# Mutating a minibinder against mitochondrial glutaredoxin-2

The target is mitochondrial glutaredoxin-2 from Neoptera.

Target sequence: MGSLSSRRIPSPTQVMAATQFVKDAIAHDPIVIFSKSDCGYCQMAKECFDKLKATYKSIDLDKREDMDDIQDALEGITGARSVPRVFVNGVFIGGGSDVRKMSQNGKLEELLKK

Starting binder: NLLRKYPRRERRAFRFYRRRLRRAIRRMRRQGGLGPITEEDVEGLEEFVLENMKSFEDMTDEEFLAYMEEALIAIRAMRAQ

Computed backbone of the complex, before any changes:
């Protein structure tokens, strides 16, 4: 607190909680989309799964008080904090444009067939 | 190996922060206030640093030390659960 009082940086506890939240979420549901409201690429990714009749968990970061903490954790895990961040069976598969490409070339359907 | 999936530049940055972390650990050991710092503690701190390197860019050495002390306490608390 004292050494960081002029700039609010999340405590290590907050950072670890956000990281654990992401790890738990992607372990719990087969398809997890970290998303925001009014995000075109997020909607694009969701439509790709909808077309395949696949159930996904959408985690809408903009509805959460810990949004920035979770986006920071996603940056550490995936390399970027942008949305969407899409995970299938615990494995990061890309953002919106990546999922669209996989949908267009049939690889998304192949991935979901187990 | 945690580093195999990272670009060469990020691996270089991690080695820089790992060296900085090891200096901080030596200071923690000299101070003695956190008890014996085990190999498991060091590994936990290294993983934390790897996952959070961008957060440290503008920290002074004193800020970094304080942050790593807090991180070690948090790591130990999570392991005790």
């Amino acid at each position: 607190m004292g050494s960081l009082s002029s700039r609010r940086i999340p405590s290590p506890t907050q950072v670890m909680a956000a990281t654990q939240f992401v790890k738990d979420a992607i372990a719990h549901d087969p398809i997890v989309i970290f998303s925001k409201s009014d995000c075109g690429y997020c909607q694009m990714a969701k439509e790709c799964f909808d077309k395949l009749k696949a159930t996904y968990k959408s985690i809408d970061l903009d509805k959460r008080e810990d949004m920035d903490d979770i986006q920071d954790a996603l940056e550490g895990i995936t390399g970027a904090r942008s949305v969407p961040r899409v995970f299938v069976n615990g494995v990061f598969i890309g953002g919106g444009s990546d999922v669209r490409k996989m949908s267009q070339n049939g690889k998304l359907e192949e991935l979901l067939k187990k | 190996n945690l580093l195999r999936k990272y670009p060469r530049r990020e691996r270089r940055a991690f080695r820089f922060y790992r060296r900085r972390l090891r200096r901080a650990i030596r200071r923690m050991r000299r101070q003695g206030g956190l008890g014996p710092i085990t190999e498991e503690d060091v590994e936990g701190l290294e993983e934390f640093v790897l996952e959070n390197m961008k957060s440290f860019e503008d920290m002074t050495d004193e800020e970094f030390l304080a942050y790593m002390e807090e991180a070690l306490i948090a790591i130990r608390a999570m392991r005790a659960q």

Every structure and binding outcome here is a computed prediction rather than a measurement.

## Step 1: Y67K

Binder Y67, in helix 3, lies against target I9, S11 and P12 and hydrogen-bonds to the backbone of P10. With lysine there, the model rates the design much less likely to bind and cannot place it reliably. A flexible, charged chain probably cannot replace the ring's broad contact with this loop.

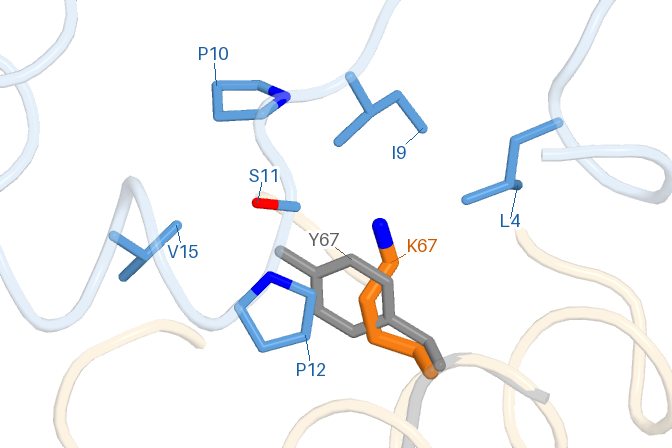
Y67K laid onto the earlier pose near target I9, P10 and P12, with the old side chain gray, the new one orange and target residues blue. Throughout, dashed lines are the polar contacts of just the one model drawn; the description keeps to bonds found in a majority of the models.

## Step 2: A71W + I75W

In helix 3, binder A71 touches target P12 and binder I75 touches target M16. Binding becomes much less likely, by the model, and no dependable pose emerges. The tryptophans may crowd a close fit, though neither can be blamed individually.

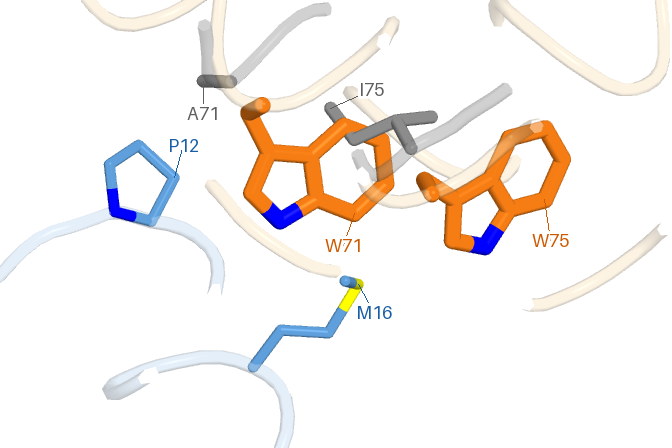
A71W + I75W beside target P12 and M16.

## Step 3: E51L

Binder E51, in helix 2, forms a salt bridge with target K23. The leucine variant is predicted to be much more likely to bind and becomes the best design so far. The pose shifts: L51 settles against target G76 and I77, while binder Y6 gains contact with I77 and binder A74 with target P12. Covering this nonpolar patch seems worth more than the original charge pair.

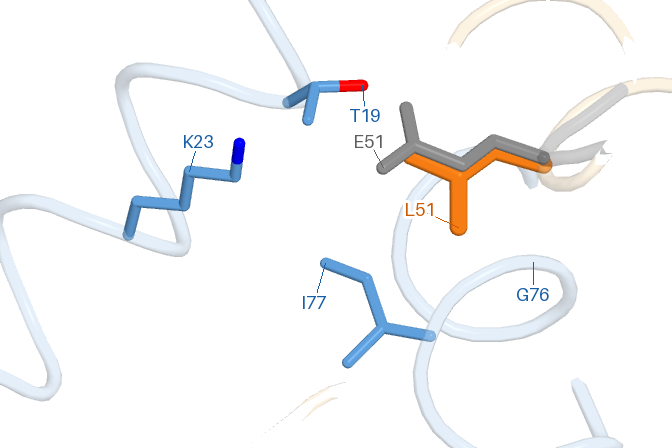
E51L with target K23, G76 and I77.

## Step 4: L51N

Next, binder L51 and its contact with target G76 and I77 give way to asparagine. The modelled likelihood of binding drops sharply. N51 holds no steady contact, and in the shifted pose binder Y6 leaves target I77 and binder E47 loses a salt bridge to target K23, although binder M78 reaches target Q20. Leucine's advantage thus appears to come from being hydrophobic, beyond simply removing a charge.

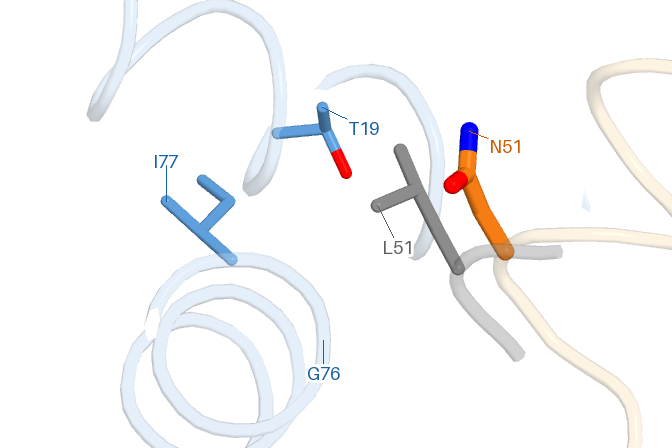
L51N near target G76 and I77.

## Step 5: Y6K + A74V

Binder Y6, in a loop, touches target I77 and hydrogen-bonds to the backbone of G76 and I77; binder A74 meets target P12 and M16. By the model, this pair leaves the design less likely to bind. The pose moves, K6 keeps only the bond to G76, and V74 trades P12 for T13. Either the lost ring or the bulkier valine could be responsible.

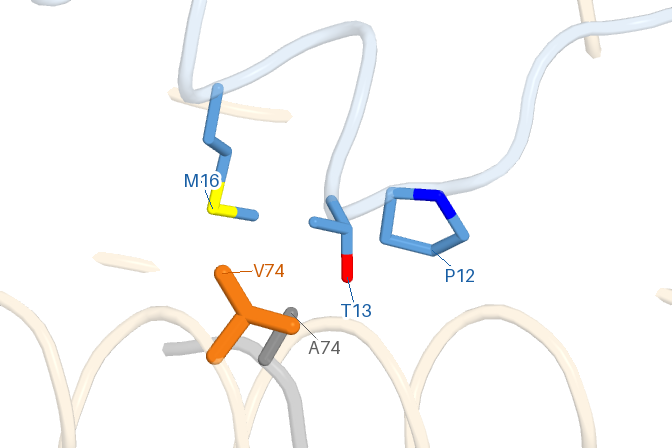
A74V among target P12, T13 and M16.

## Step 6: F48A

From helix 2, binder F48 covers target P12, V15 and M16. The alanine variant is much less likely to bind, by the model, which finds no convincing placement for it. A methyl group presumably leaves a gap at the hydrophobic center of the interface.

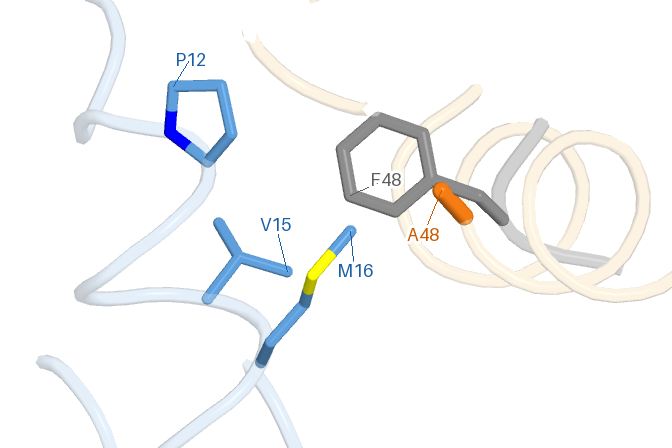
F48A facing target P12, V15 and M16.

## Step 7: S55Y

Binder S55, in helix 2, only grazes target I9. Tyrosine makes binding more likely in the model and is carried forward. Y55 rests against target I9 and P10 and hydrogen-bonds to D72. Binder K54 gains a salt bridge to D72, though it also nears the like-charged target R81, and binder M78 reaches target Q20. Tyrosine plausibly suits a site that offers both nonpolar surface and a carboxylate.

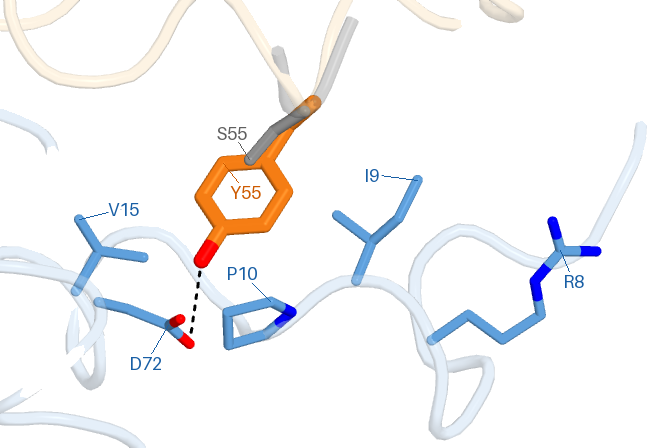
S55Y with target I9, P10 and D72.

## Step 8: M78Y

Near the end of helix 3, binder M78 contacts target M16 and Q20. The model finds the tyrosine variant about as likely to bind, so methionine stays. Y78 also reaches target A17, but that extra contact brings no evident benefit.

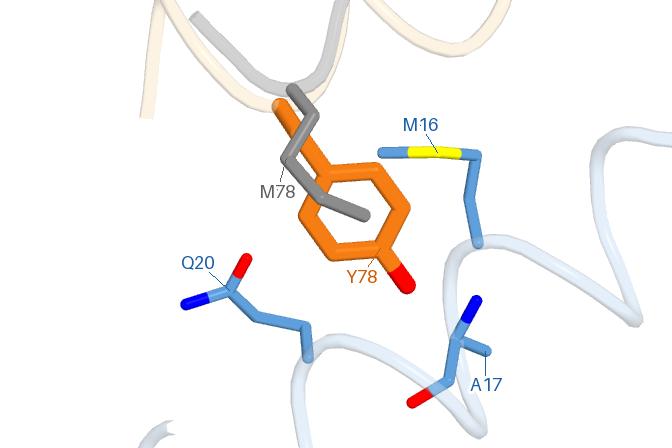
M78Y alongside target M16, A17 and Q20.

## Step 9: A71F

Binder A71, which sits against target P12, now changes alone. With phenylalanine, the design is predicted to be much less likely to bind. F71 touches target P12 and M16, but the pose shifts and binder F48 loses both. The new ring appears to displace an existing anchor, suggesting that this position needs to stay small.

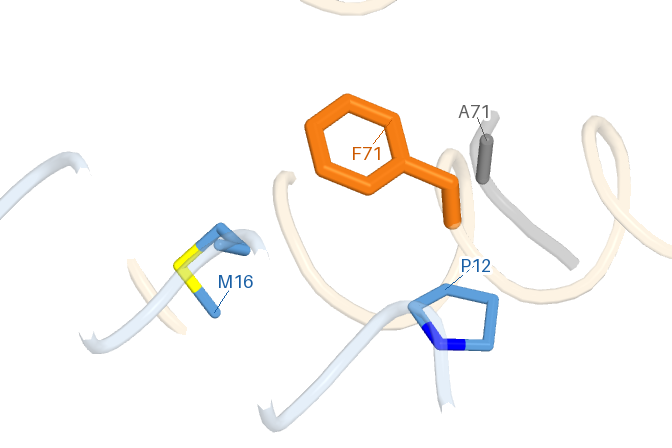
A71F against target P12 and M16.

## Step 10: E63I

Binder E63, in helix 3, has no lasting contact with the target. Isoleucine makes the design less likely to bind, by the model. The pose shifts, yet I63 makes no steady contact either, so the contacts leave this result unexplained.

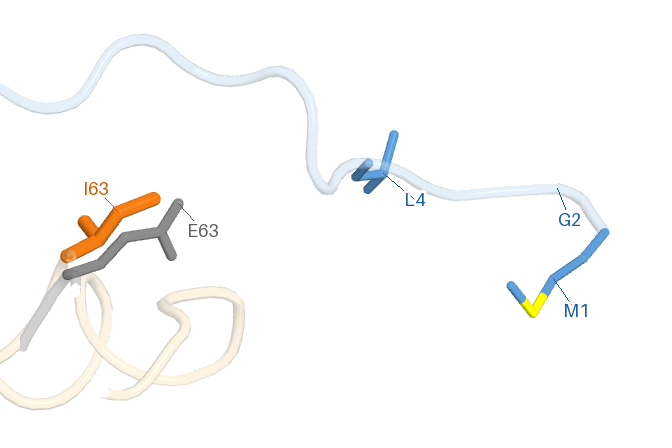
E63I near target M1, G2 and L4.

## Step 11: M78L

Leucine replaces binder M78, the neighbor of target M16 and Q20. The predicted likelihood of binding is essentially unchanged, and the mutation is not kept. L78 touches the same residues, which suggests some freedom in side-chain shape here.

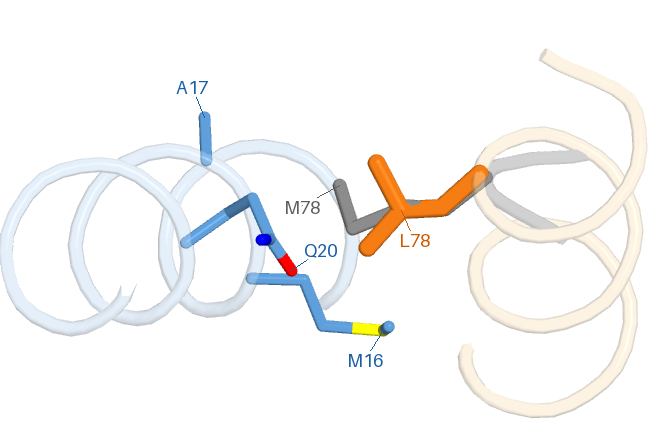
M78L beside target M16, A17 and Q20.

## Step 12: E63R + E70L

Binder E63 makes no steady target contact, while binder E70, further along helix 3, leans on target P12. The model judges the variant much less likely to bind and yields no reliable pose. Altered packing at P12 or the loss of negative charge near the target's R7 and R8 might matter, but the mutations' effects cannot be separated.

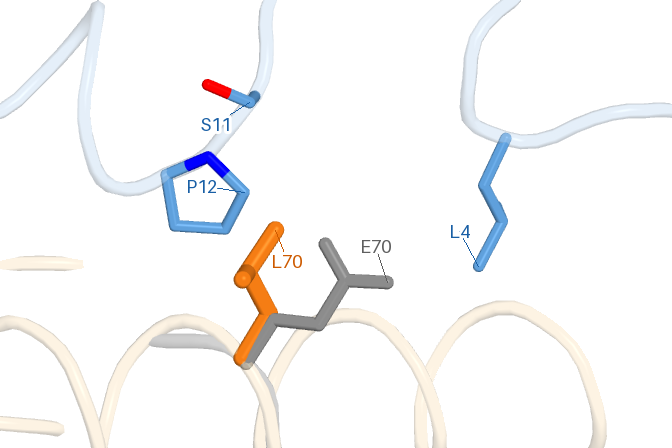
E70L laid onto the earlier pose near target L4, S11 and P12.

## Step 13: E57V

Binder E57, in helix 2, does not consistently touch the target. With valine, binding is about as likely as before, by the model, and glutamate is retained. V57 also stays clear of the target, consistent with a position outside the interface.

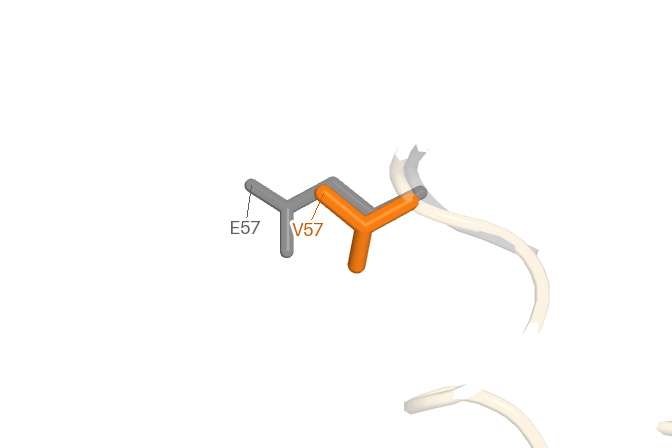
E57V, with no target residue close enough to be drawn.

## Step 14: Y55D

Binder Y55 spans target I9 and P10 and hydrogen-bonds to D72. Aspartate lowers the modelled likelihood of binding. D55 keeps only I9, while binder K54 loses its salt bridge to target D72 and binder M59 leaves I9. Like the original serine, aspartate is probably too short to span the site, and it may also repel D72.

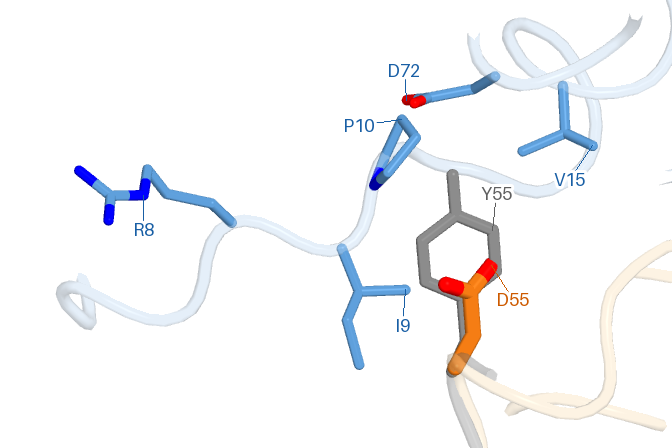
Y55D with target I9, P10 and D72.

## Step 15: Y67D

In the best design so far, binder Y67 contacts target I9 and P12 and bonds to the P10 backbone. The aspartate variant comes out much less likely to bind in the model. D67 keeps P12 and forms a salt bridge with target R7, but the pose rearranges. Binder N52 gains target V15, whereas binder Y55 loses target I9 and binder K54 swaps its bridge to target D72 for contact with E75. The new charge pair apparently cannot make up for the ring.

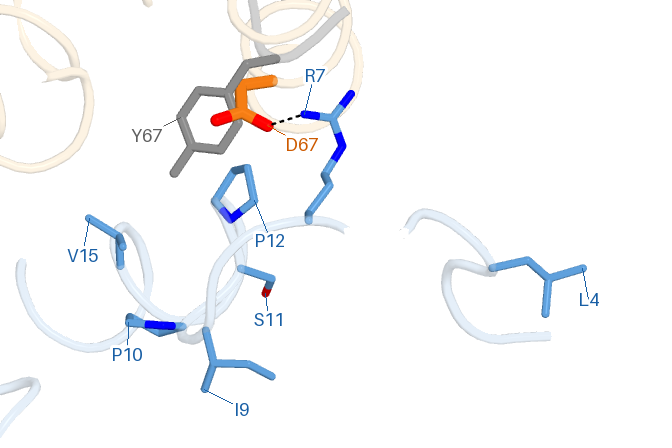
Y67D among target R7, I9, P10 and P12.

## Step 16: Y67P

Proline now replaces binder Y67, the partner of target I9, P10 and P12. Again the design is much less likely to bind, by the model, and its placement is uncertain. Proline may distort helix 3, but the simplest reading of all three substitutions is that the site needs tyrosine's ring, hydroxyl or both.

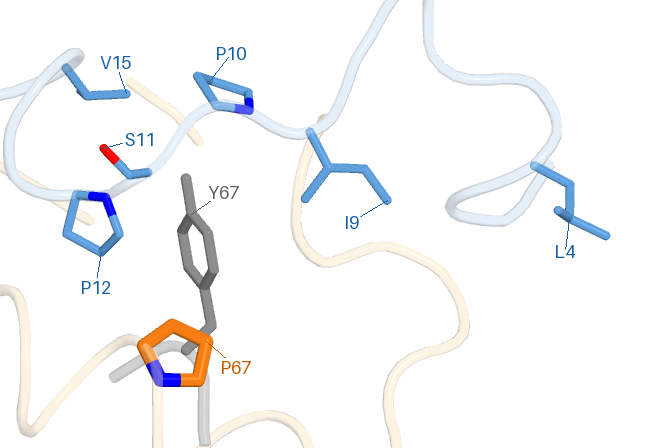
P67 from the Y67P mutation, near target I9, P10 and P12.

## Step 17: E69K + M78F

Binder E69, in helix 3, has no steady target contact, and binder M78 touches target M16 and Q20. Together the mutations make binding more likely in the model, and both are kept. K69 stays off the target, while F78 adds target A17. Tyrosine made the same contacts without a gain, so the benefit could come from phenylalanine's greater hydrophobicity, the charge reversal or both.

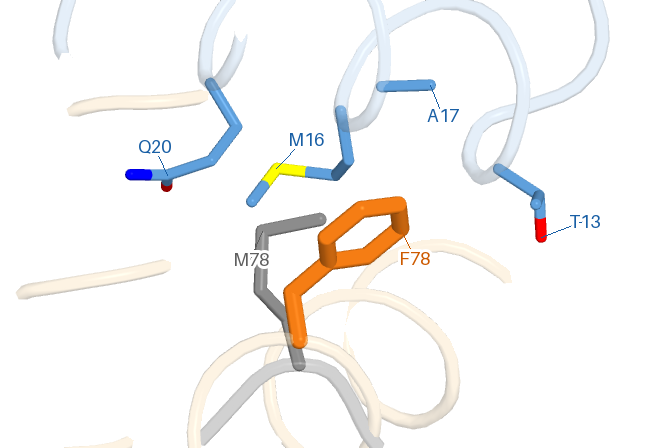
M78F with target M16, A17 and Q20.

## The final design

The best design overall carries E51L + S55Y + E69K + M78F. It has a confidently predicted interface and is much more likely to bind than the start, by the model.

Final binder: NLLRKYPRRERRAFRFYRRRLRRAIRRMRRQGGLGPITEEDVEGLEEFVLLNMKYFEDMTDEEFLAYMKEALIAIRAFRAQ

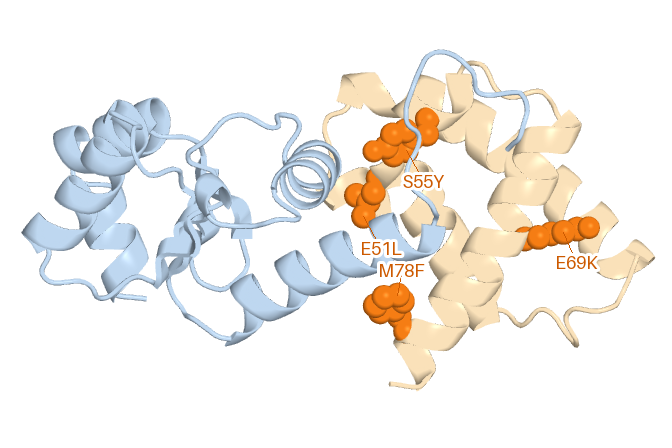
The final complex, with the target pale blue, the binder pale orange and side chains that differ from the start as orange spheres.

## What this target wants

The predictions favor hydrophobic cover for target I9, P10, P12, V15 and M16. Binder F48 and Y67 are the clearest anchors, with Y67 also bonding to the target backbone. Beside them, binder position 71 does best with small alanine, apparently leaving room for F48.

Toward the target's other contacted helix, the model favors leucine at binder 51 against target I77, and tyrosine at binder 55 linking target I9 and P10 with D72. The final design also has salt bridges from binder E47 to target K23 and from binder K54 to target D72 and E75, though neither binder residue is mutated in these steps. Binder 78 tolerates varied large, uncharged side chains.

The predictions argue against shrinking the aromatic anchors, putting polar residues at binder 51 or adding bulk at binder 71. They also favor keeping binder E63 despite its lack of steady contact, and caution against the pairs Y6K + A74V and E63R + E70L.